Interviewer: The target is a transcription regulator PadR N-terminal domain-containing protein.

Its sequence: MLRRIILGFMGLHILYHASREPITGAFIMKELERHGYNVSPGTIYPLLRKMESSGLLKSRWEVRNGRKVRIYEITQEGLKLLEEGRKKVRELCNEILGEKK

The starting minibinder: HPRPLTEAEKRRLKRIIRQLAELIIFGAAFIVHLELNGSPGELSPEERARIRREYEEFKREVEREVERLNERIDRN

Backbone model:
């Protein structure tokens, strides 16, 4: 179950970035590594595919530097899940940090 | 050598424990949802039932720990 919890928060982080701008798998791998996740292509790409097939992301192809790259965008269902996760994180942060508003 | 907790401190600790439990359950639920819905046809009915059972058992374990911690808080 611990691995599922870690992957779940990686998925929440992916939703956050996809809500701000279209993303690639390469972008997300780099960004998650900066935040201390232990990431690999064998972890990230299956996660992105499952998030797409579950309706949280949608994708399209673009050509960049003569190569096709898959671009992921957040869906309305993805935004709902992101906001649910953000509410829980915000509540805990407010309690631990002593802030309100 | 901890001192006794005030009633306000007890309430705050219980809120923090509940919020942590909810986050842990949210993280697990996120991935369980993807496993059950993100790969239709890859899992047998037995595998789906096992995943659901594991998740429900995990939720019950977390809830039992929250109750145990709340009781310990109330005793202090």
């Amino acid at each position: 179950m611990l691995r599922r919890i870690i992957l779940g928060f990686m998925g929440l982080h992916i939703l956050y970035h996809a809500s701000r701008e279209p993303i690639t798998g390469a972008f997300i791998m780099k960004e998650l590594e900066r935040h201390g996740y232990n990431v690999s292509p064998g972890t990230i790409y299956p996660l992105l595919r499952k998030m797409e097939s579950s309706g949280l992301l949608k994708s399209r192809w673009e050509v960049r530097n003569g190569r096709k790259v898959r671009i992921y965008e957040i869906t309305q269902e993805g935004l709902k899940l992101l906001e649910e996760g953000r509410k829980k994180v915000r509540e805990l942060c407010n309690e631990i940090l002593g802030e309100k508003k | 050598h901890p001192r006794p907790l005030t009633e306000a401190e007890k309430r705050r600790l219980k809120r923090i424990i509940r919020q942590l439990a909810e986050l842990i359950i949210f993280g697990a639920a996120f991935i369980v949802h993807l496993e059950l819905n993100g790969s239709p046809g890859e899992l047998s009915p037995e595998e789906r039932a096992r995943i659901r059972r594991e998740y429900e058992e995990f939720k019950r374990e977390v809830e039992r720990e929250v109750e145990r911690l709340n009781e310990r808080i109330d005793r202090n």

Designer: All structures and binding effects here are computed, not measured, and may be mistaken.

Interviewer: The first step is Q to W at position 19, in the binder's first helix, where the glutamine rests against the target's L92. What happens?

Designer: The edit is predicted to destabilize the complex severely. No reliable binding arrangement emerges, so there are no new contacts to read. The rigid indole may be too bulky for this spot.

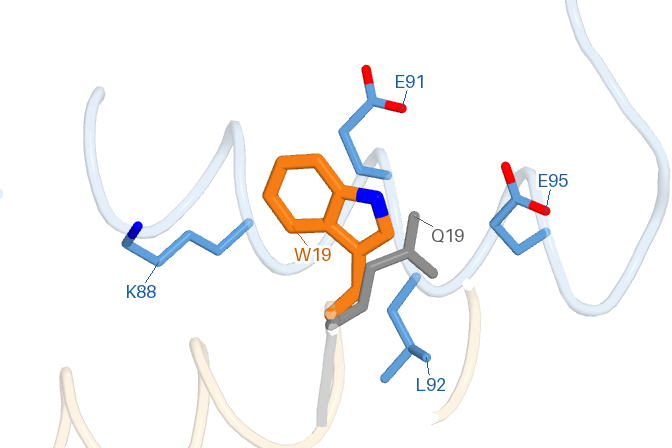
Q to W at binder position 19, with the old side chain in gray, the new one in orange and target K88, E91, L92 and E95 in blue. Each close-up shows one of several predicted models, with close polar atoms joined by dashes; only those that persist from model to model count as bonds in the text.

Interviewer: How about A to S at position 28? That alanine, in the same helix, touches the target's M1.

Designer: It is inferior by the score. Serine only grazes the target's M1, R4 and I5. Its hydroxyl probably gives up water without finding a good partner in return.

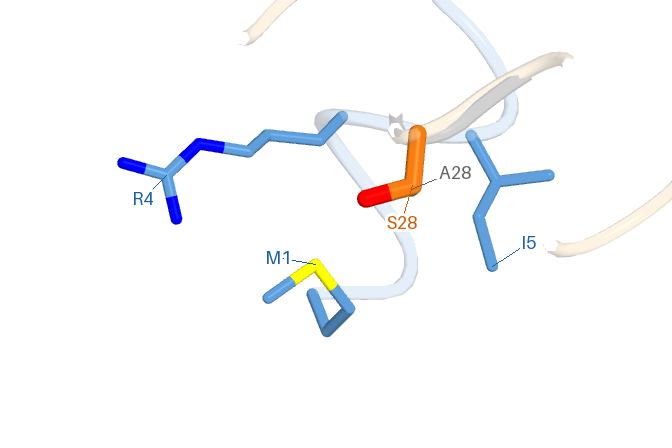
A to S at binder position 28, with target M1, R4 and I5.

Interviewer: And A to I at position 28, replacing that same contact with target M1?

Designer: This is predicted to destabilize the complex too. Isoleucine does lie against the target's M1, R4 and I5, but binder R12 stops packing against target E95, and binder L23 leaves target L92. The larger side chain may nudge the helix out of place.

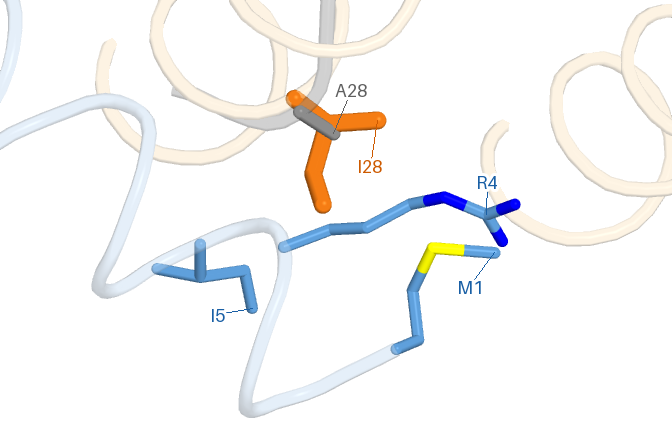
A to I at binder position 28, with target M1, R4 and I5.

Interviewer: Next come Q to V at position 19 and F to T at position 30. The glutamine meets target L92, while the phenylalanine covers target G8, G11, L15, L56 and L81.

Designer: The pair is far inferior by the score, and the binder's placement becomes uncertain. Glycines leave room on a helix surface that a ring can fill, and small, polar threonine would probably leave it empty. Still, either edit could be responsible.

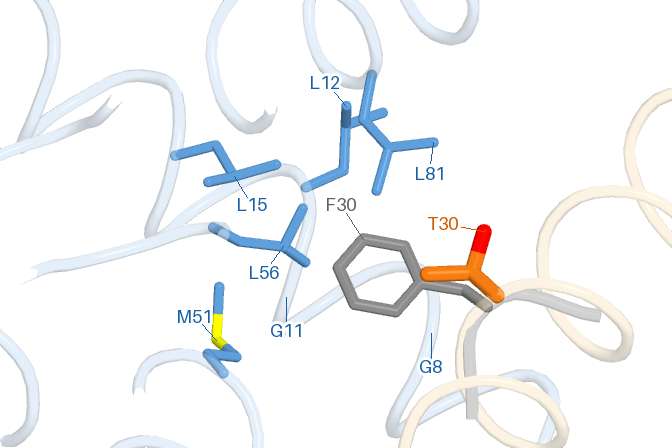
F to T at binder position 30, with target G8, G11, L12, L15, M51, L56 and L81.

Interviewer: What about F to L at position 26 with E to D at position 35? The ring contacts target L12, L81, E84, G85 and K88, and the glutamate forms a salt bridge with target R4.

Designer: Together they are predicted to destabilize the complex greatly, leaving no dependable model of the interface. Leucine lacks the flat aromatic face, and aspartate keeps the charge with less reach. Both losses could matter.

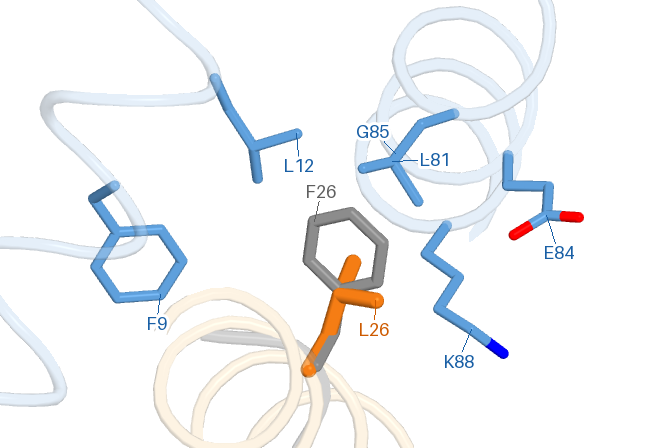
F to L at binder position 26, with target F9, L12, L81, E84, G85 and K88.

Interviewer: Now G to A at position 27. This glycine, in the first helix, just brushes the target's R4, I5, G8 and F9.

Designer: Alanine is predicted to stabilize the complex, and this design becomes the current lead. Its methyl group settles against target I5, G8 and F9, although binder L23 loses touch with target K88 and L92. It likely fills a small hollow, and alanine also favors a helix more than glycine does.

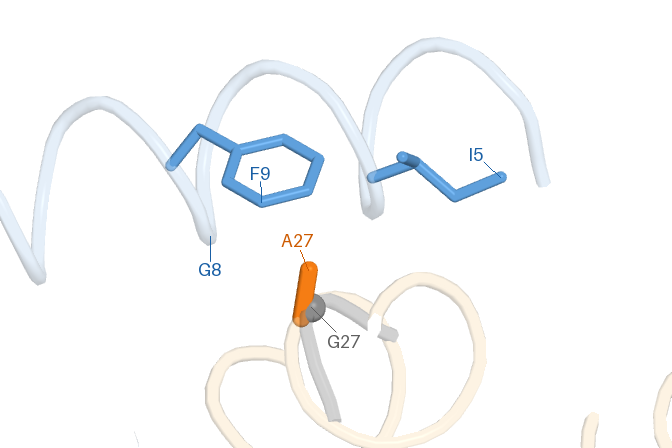
G to A at binder position 27, with target I5, G8 and F9.

Interviewer: On that lead, the step is F to E at position 26 plus G to Q at position 38. The ring now touches target L81, E84, G85 and K88, and the glycine's backbone hydrogen-bonds to target S53 and S54.

Designer: By the score, the result is far inferior, with no trustworthy docked structure. Glutamate would put a negative charge beside target L81 and E84. Glutamine might resist a backbone shape that glycine adopts easily. Their effects can't be separated here.

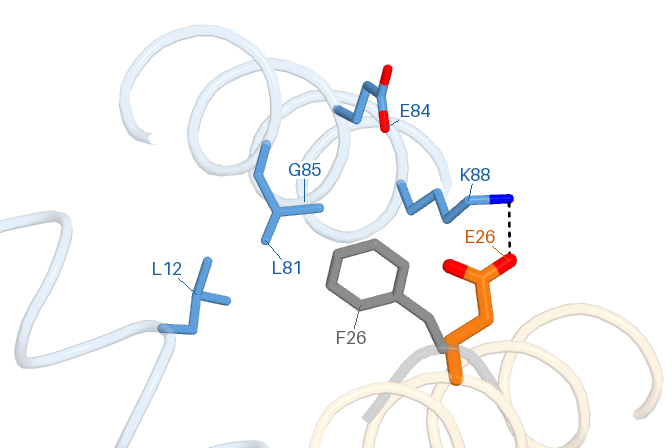
F to E at binder position 26, with target L12, L81, E84, G85 and K88.

Interviewer: What does L to R at position 20 do, where the leucine leans on the target's L92?

Designer: It is about level with the current lead by the score, so the leucine stays. Arginine makes only glancing contact with target L92. This position is probably exposed enough for the charge to remain in water.

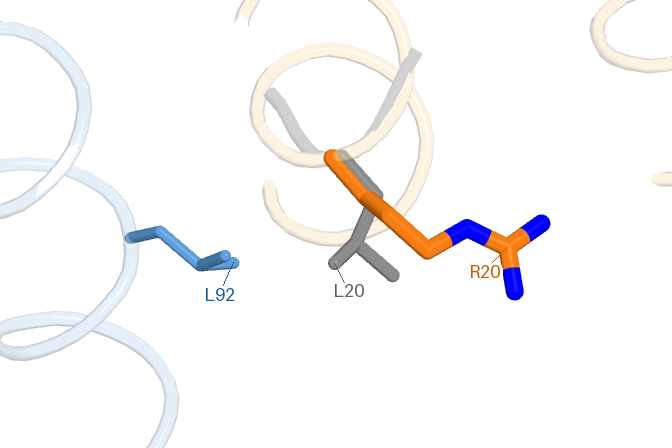
L to R at binder position 20, with target L92.

Interviewer: And L to D at position 23, one helical turn along? That leucine sits against the target's F9 and V89.

Designer: Aspartate is predicted to destabilize the complex sharply, and the binder finds no convincing seat. A likely cause is the cost of burying a short, charged side chain against hydrophobic partners.

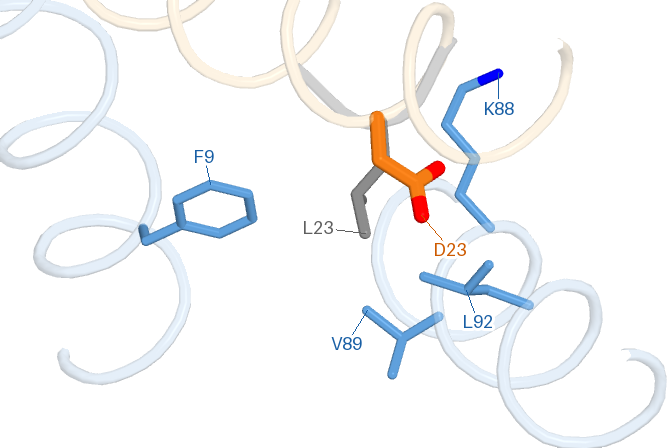
L to D at binder position 23, with target F9, K88, V89 and L92.

Interviewer: Then comes F to I at position 26 alone, replacing the ring that lies on target L81, E84, G85 and K88.

Designer: That is far inferior by the score, and the binding geometry is left unresolved. Being hydrophobic seems insufficient here. Isoleucine branches close to the backbone and probably cannot spread over target G85 as a flat ring can.

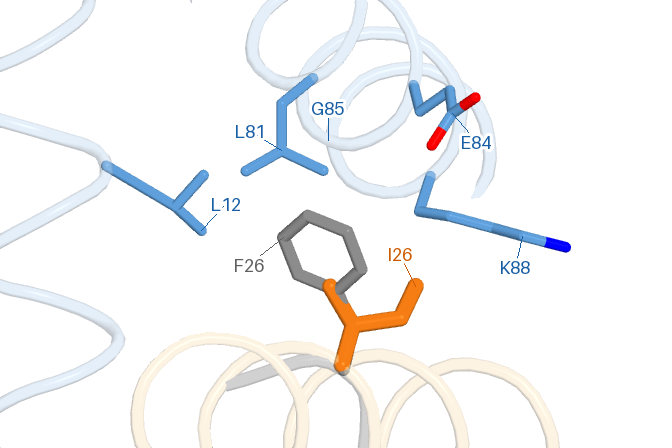
F to I at binder position 26, with target L12, L81, E84, G85 and K88.

Interviewer: What about F to H at position 26, against those same target residues?

Designer: A large destabilization of the complex is predicted. Histidine still touches target E84, G85 and K88, but misses L81. Elsewhere, binder R12 gains a hydrogen bond to the backbone of target I96, and binder L23 regains target K88 and L92, yet these don't compensate. The site appears to need phenylalanine's size, flatness and nonpolar character together.

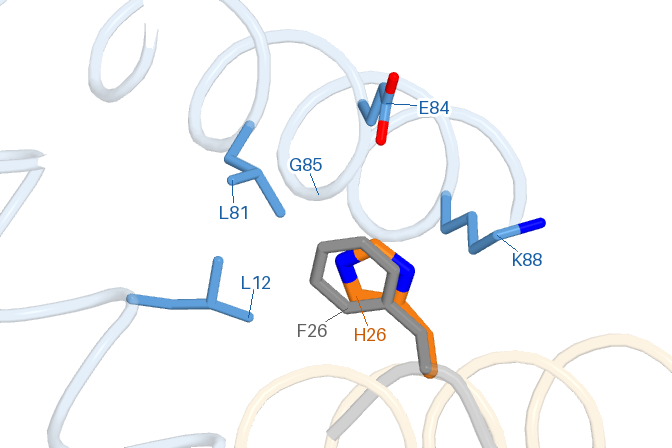
F to H at binder position 26, with target L12, L81, E84, G85 and K88.

Interviewer: Next is H to F at position 33, late in the first helix. The histidine has no consistent contact with the target.

Designer: This design is superior by the score and takes over as the current lead, keeping A27. The phenyl ring rests on the target's S54, plausibly extending the buried surface at the edge of the interface.

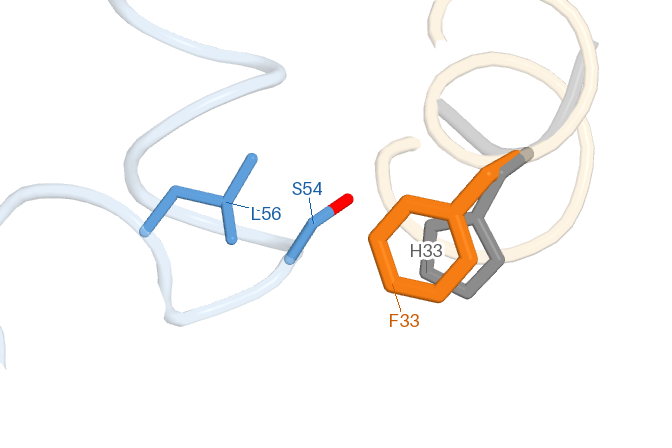
H to F at binder position 33, with target S54 and L56.

Interviewer: How does it respond to A to Q at position 28 with L to Y at position 34? The alanine touches target M1, and the leucine lies against target K50 and M51.

Designer: The two are predicted to destabilize the complex heavily, and no clear binding mode remains. Both add bulk and a polar group where a nonpolar side chain sat, so crowding or buried polarity at either site could explain it.

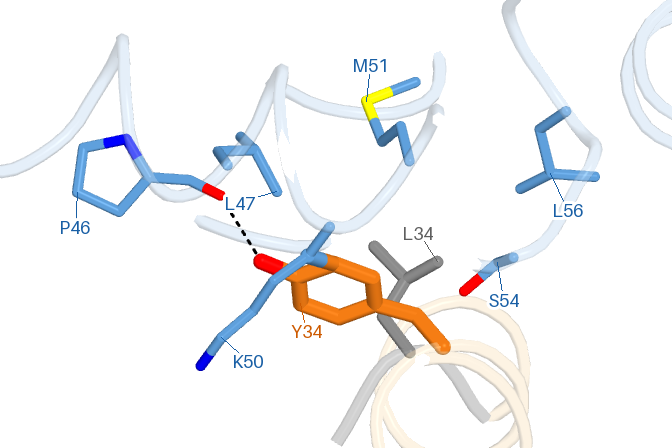
L to Y at binder position 34, with target P46, L47, K50, M51, S54 and L56.

Interviewer: Now A to V at position 28 with I to A at position 31. The alanine contacts target M1, and the isoleucine contacts target R4, L7 and G8.

Designer: The combination is predicted to stabilize the complex, so both edits join the current lead. Valine reaches target M1, R4 and I5, while the new alanine touches only R4. Binder F33 gains target L56, and binder F58 loses target I5. Growing one side chain while trimming its neighbor a turn away may let the helix sit better, but neither edit can take the credit alone.

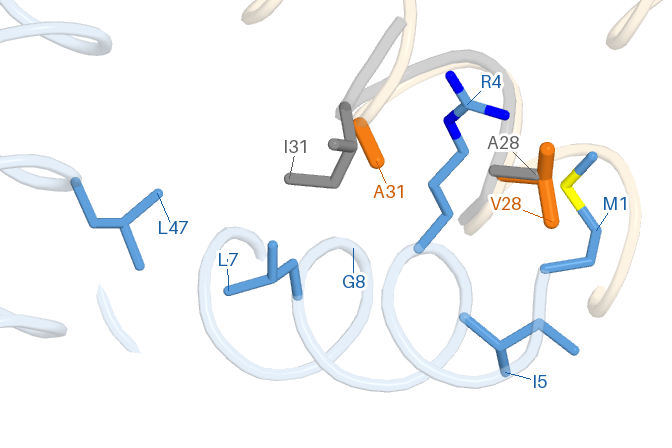
A to V at binder position 28 and I to A at position 31, with target M1, R4, I5, L7, G8 and L47.

Interviewer: What about V to K at position 28 with I to R at position 51? The valine lies on target M1, R4 and I5, and the isoleucine, in the binder's second helix, skims target R4.

Designer: That falls far below the current lead by the score. Lysine still touches target R4 and I5, but both new positive charges sit near R4. The salt bridge from binder E54 to that arginine disappears, as does a contact between binder Q19 and target E91. Charge repulsion is the likely reason.

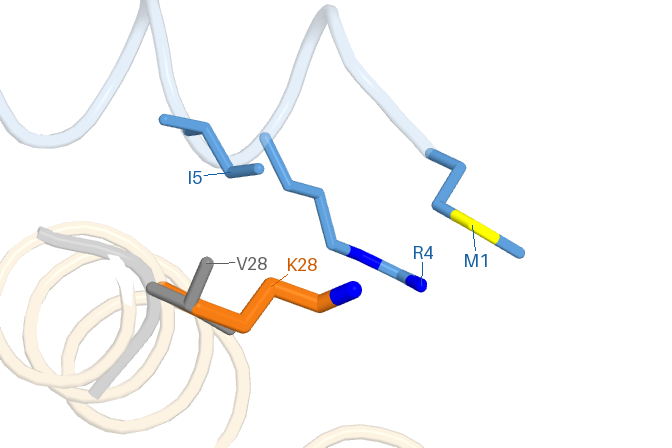
V to K at binder position 28, with target M1, R4 and I5.

Interviewer: And E to V at position 35, where the glutamate lies along target R4 and forms a salt bridge with it?

Designer: Valine is predicted to destabilize the complex, so the glutamate stays. The new side chain has no lasting target contact, though binder A31 picks up target L7. That small gain probably cannot replace the charge pairing.

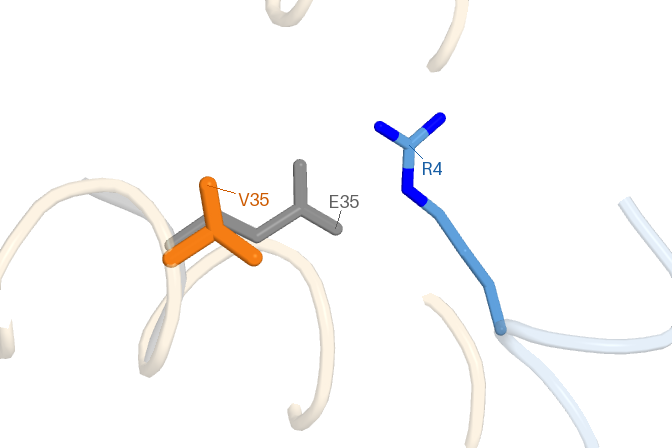
E to V at binder position 35, with target R4.

Interviewer: Which design is best overall?

Designer: The one carrying G to A at position 27, A to V at position 28, I to A at position 31 and H to F at position 33. It is far superior to the start by the score, and its interface is predicted with confidence.

Its sequence: HPRPLTEAEKRRLKRIIRQLAELIIFAVAFAVFLELNGSPGELSPEERARIRREYEEFKREVEREVERLNERIDRN

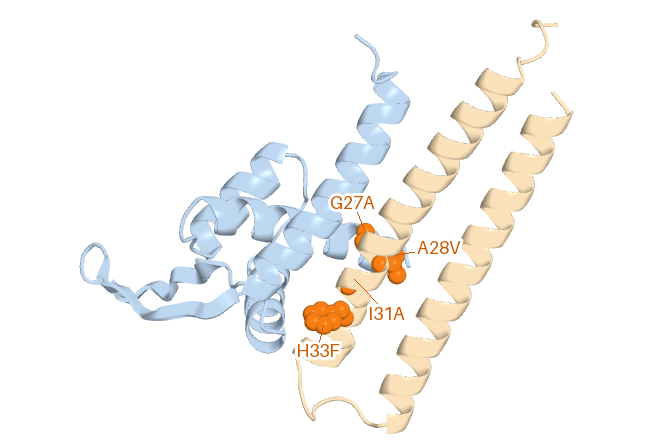
The whole final complex, with the target in pale blue, the binder in pale orange and the side chains that differ from the start as orange spheres.

Interviewer: So what does this target want from a binder?

Designer: The predictions favor a helix with a closely fitted nonpolar face. Binder L23 covers target F9 and V89, F26 lies over target G85 and L81, and A27 fits against target I5, G8 and F9. Binder F30 and L34 continue that face, though they were changed only alongside other edits. An aromatic F33 adds contact with target S54 and L56, and V28 with A31 is favored as a pair.

Around that face, the models keep acidic binder E35 and E54 beside target R4, and basic binder R12 and R15 near target E95. Binder position 20 tolerates leucine or arginine.

The predictions argue against tryptophan at binder position 19, aspartate at 23, replacing the phenylalanine at 26, and serine or isoleucine alone at 28. Near target R4, they favor keeping the salt bridges and avoiding added positive charge.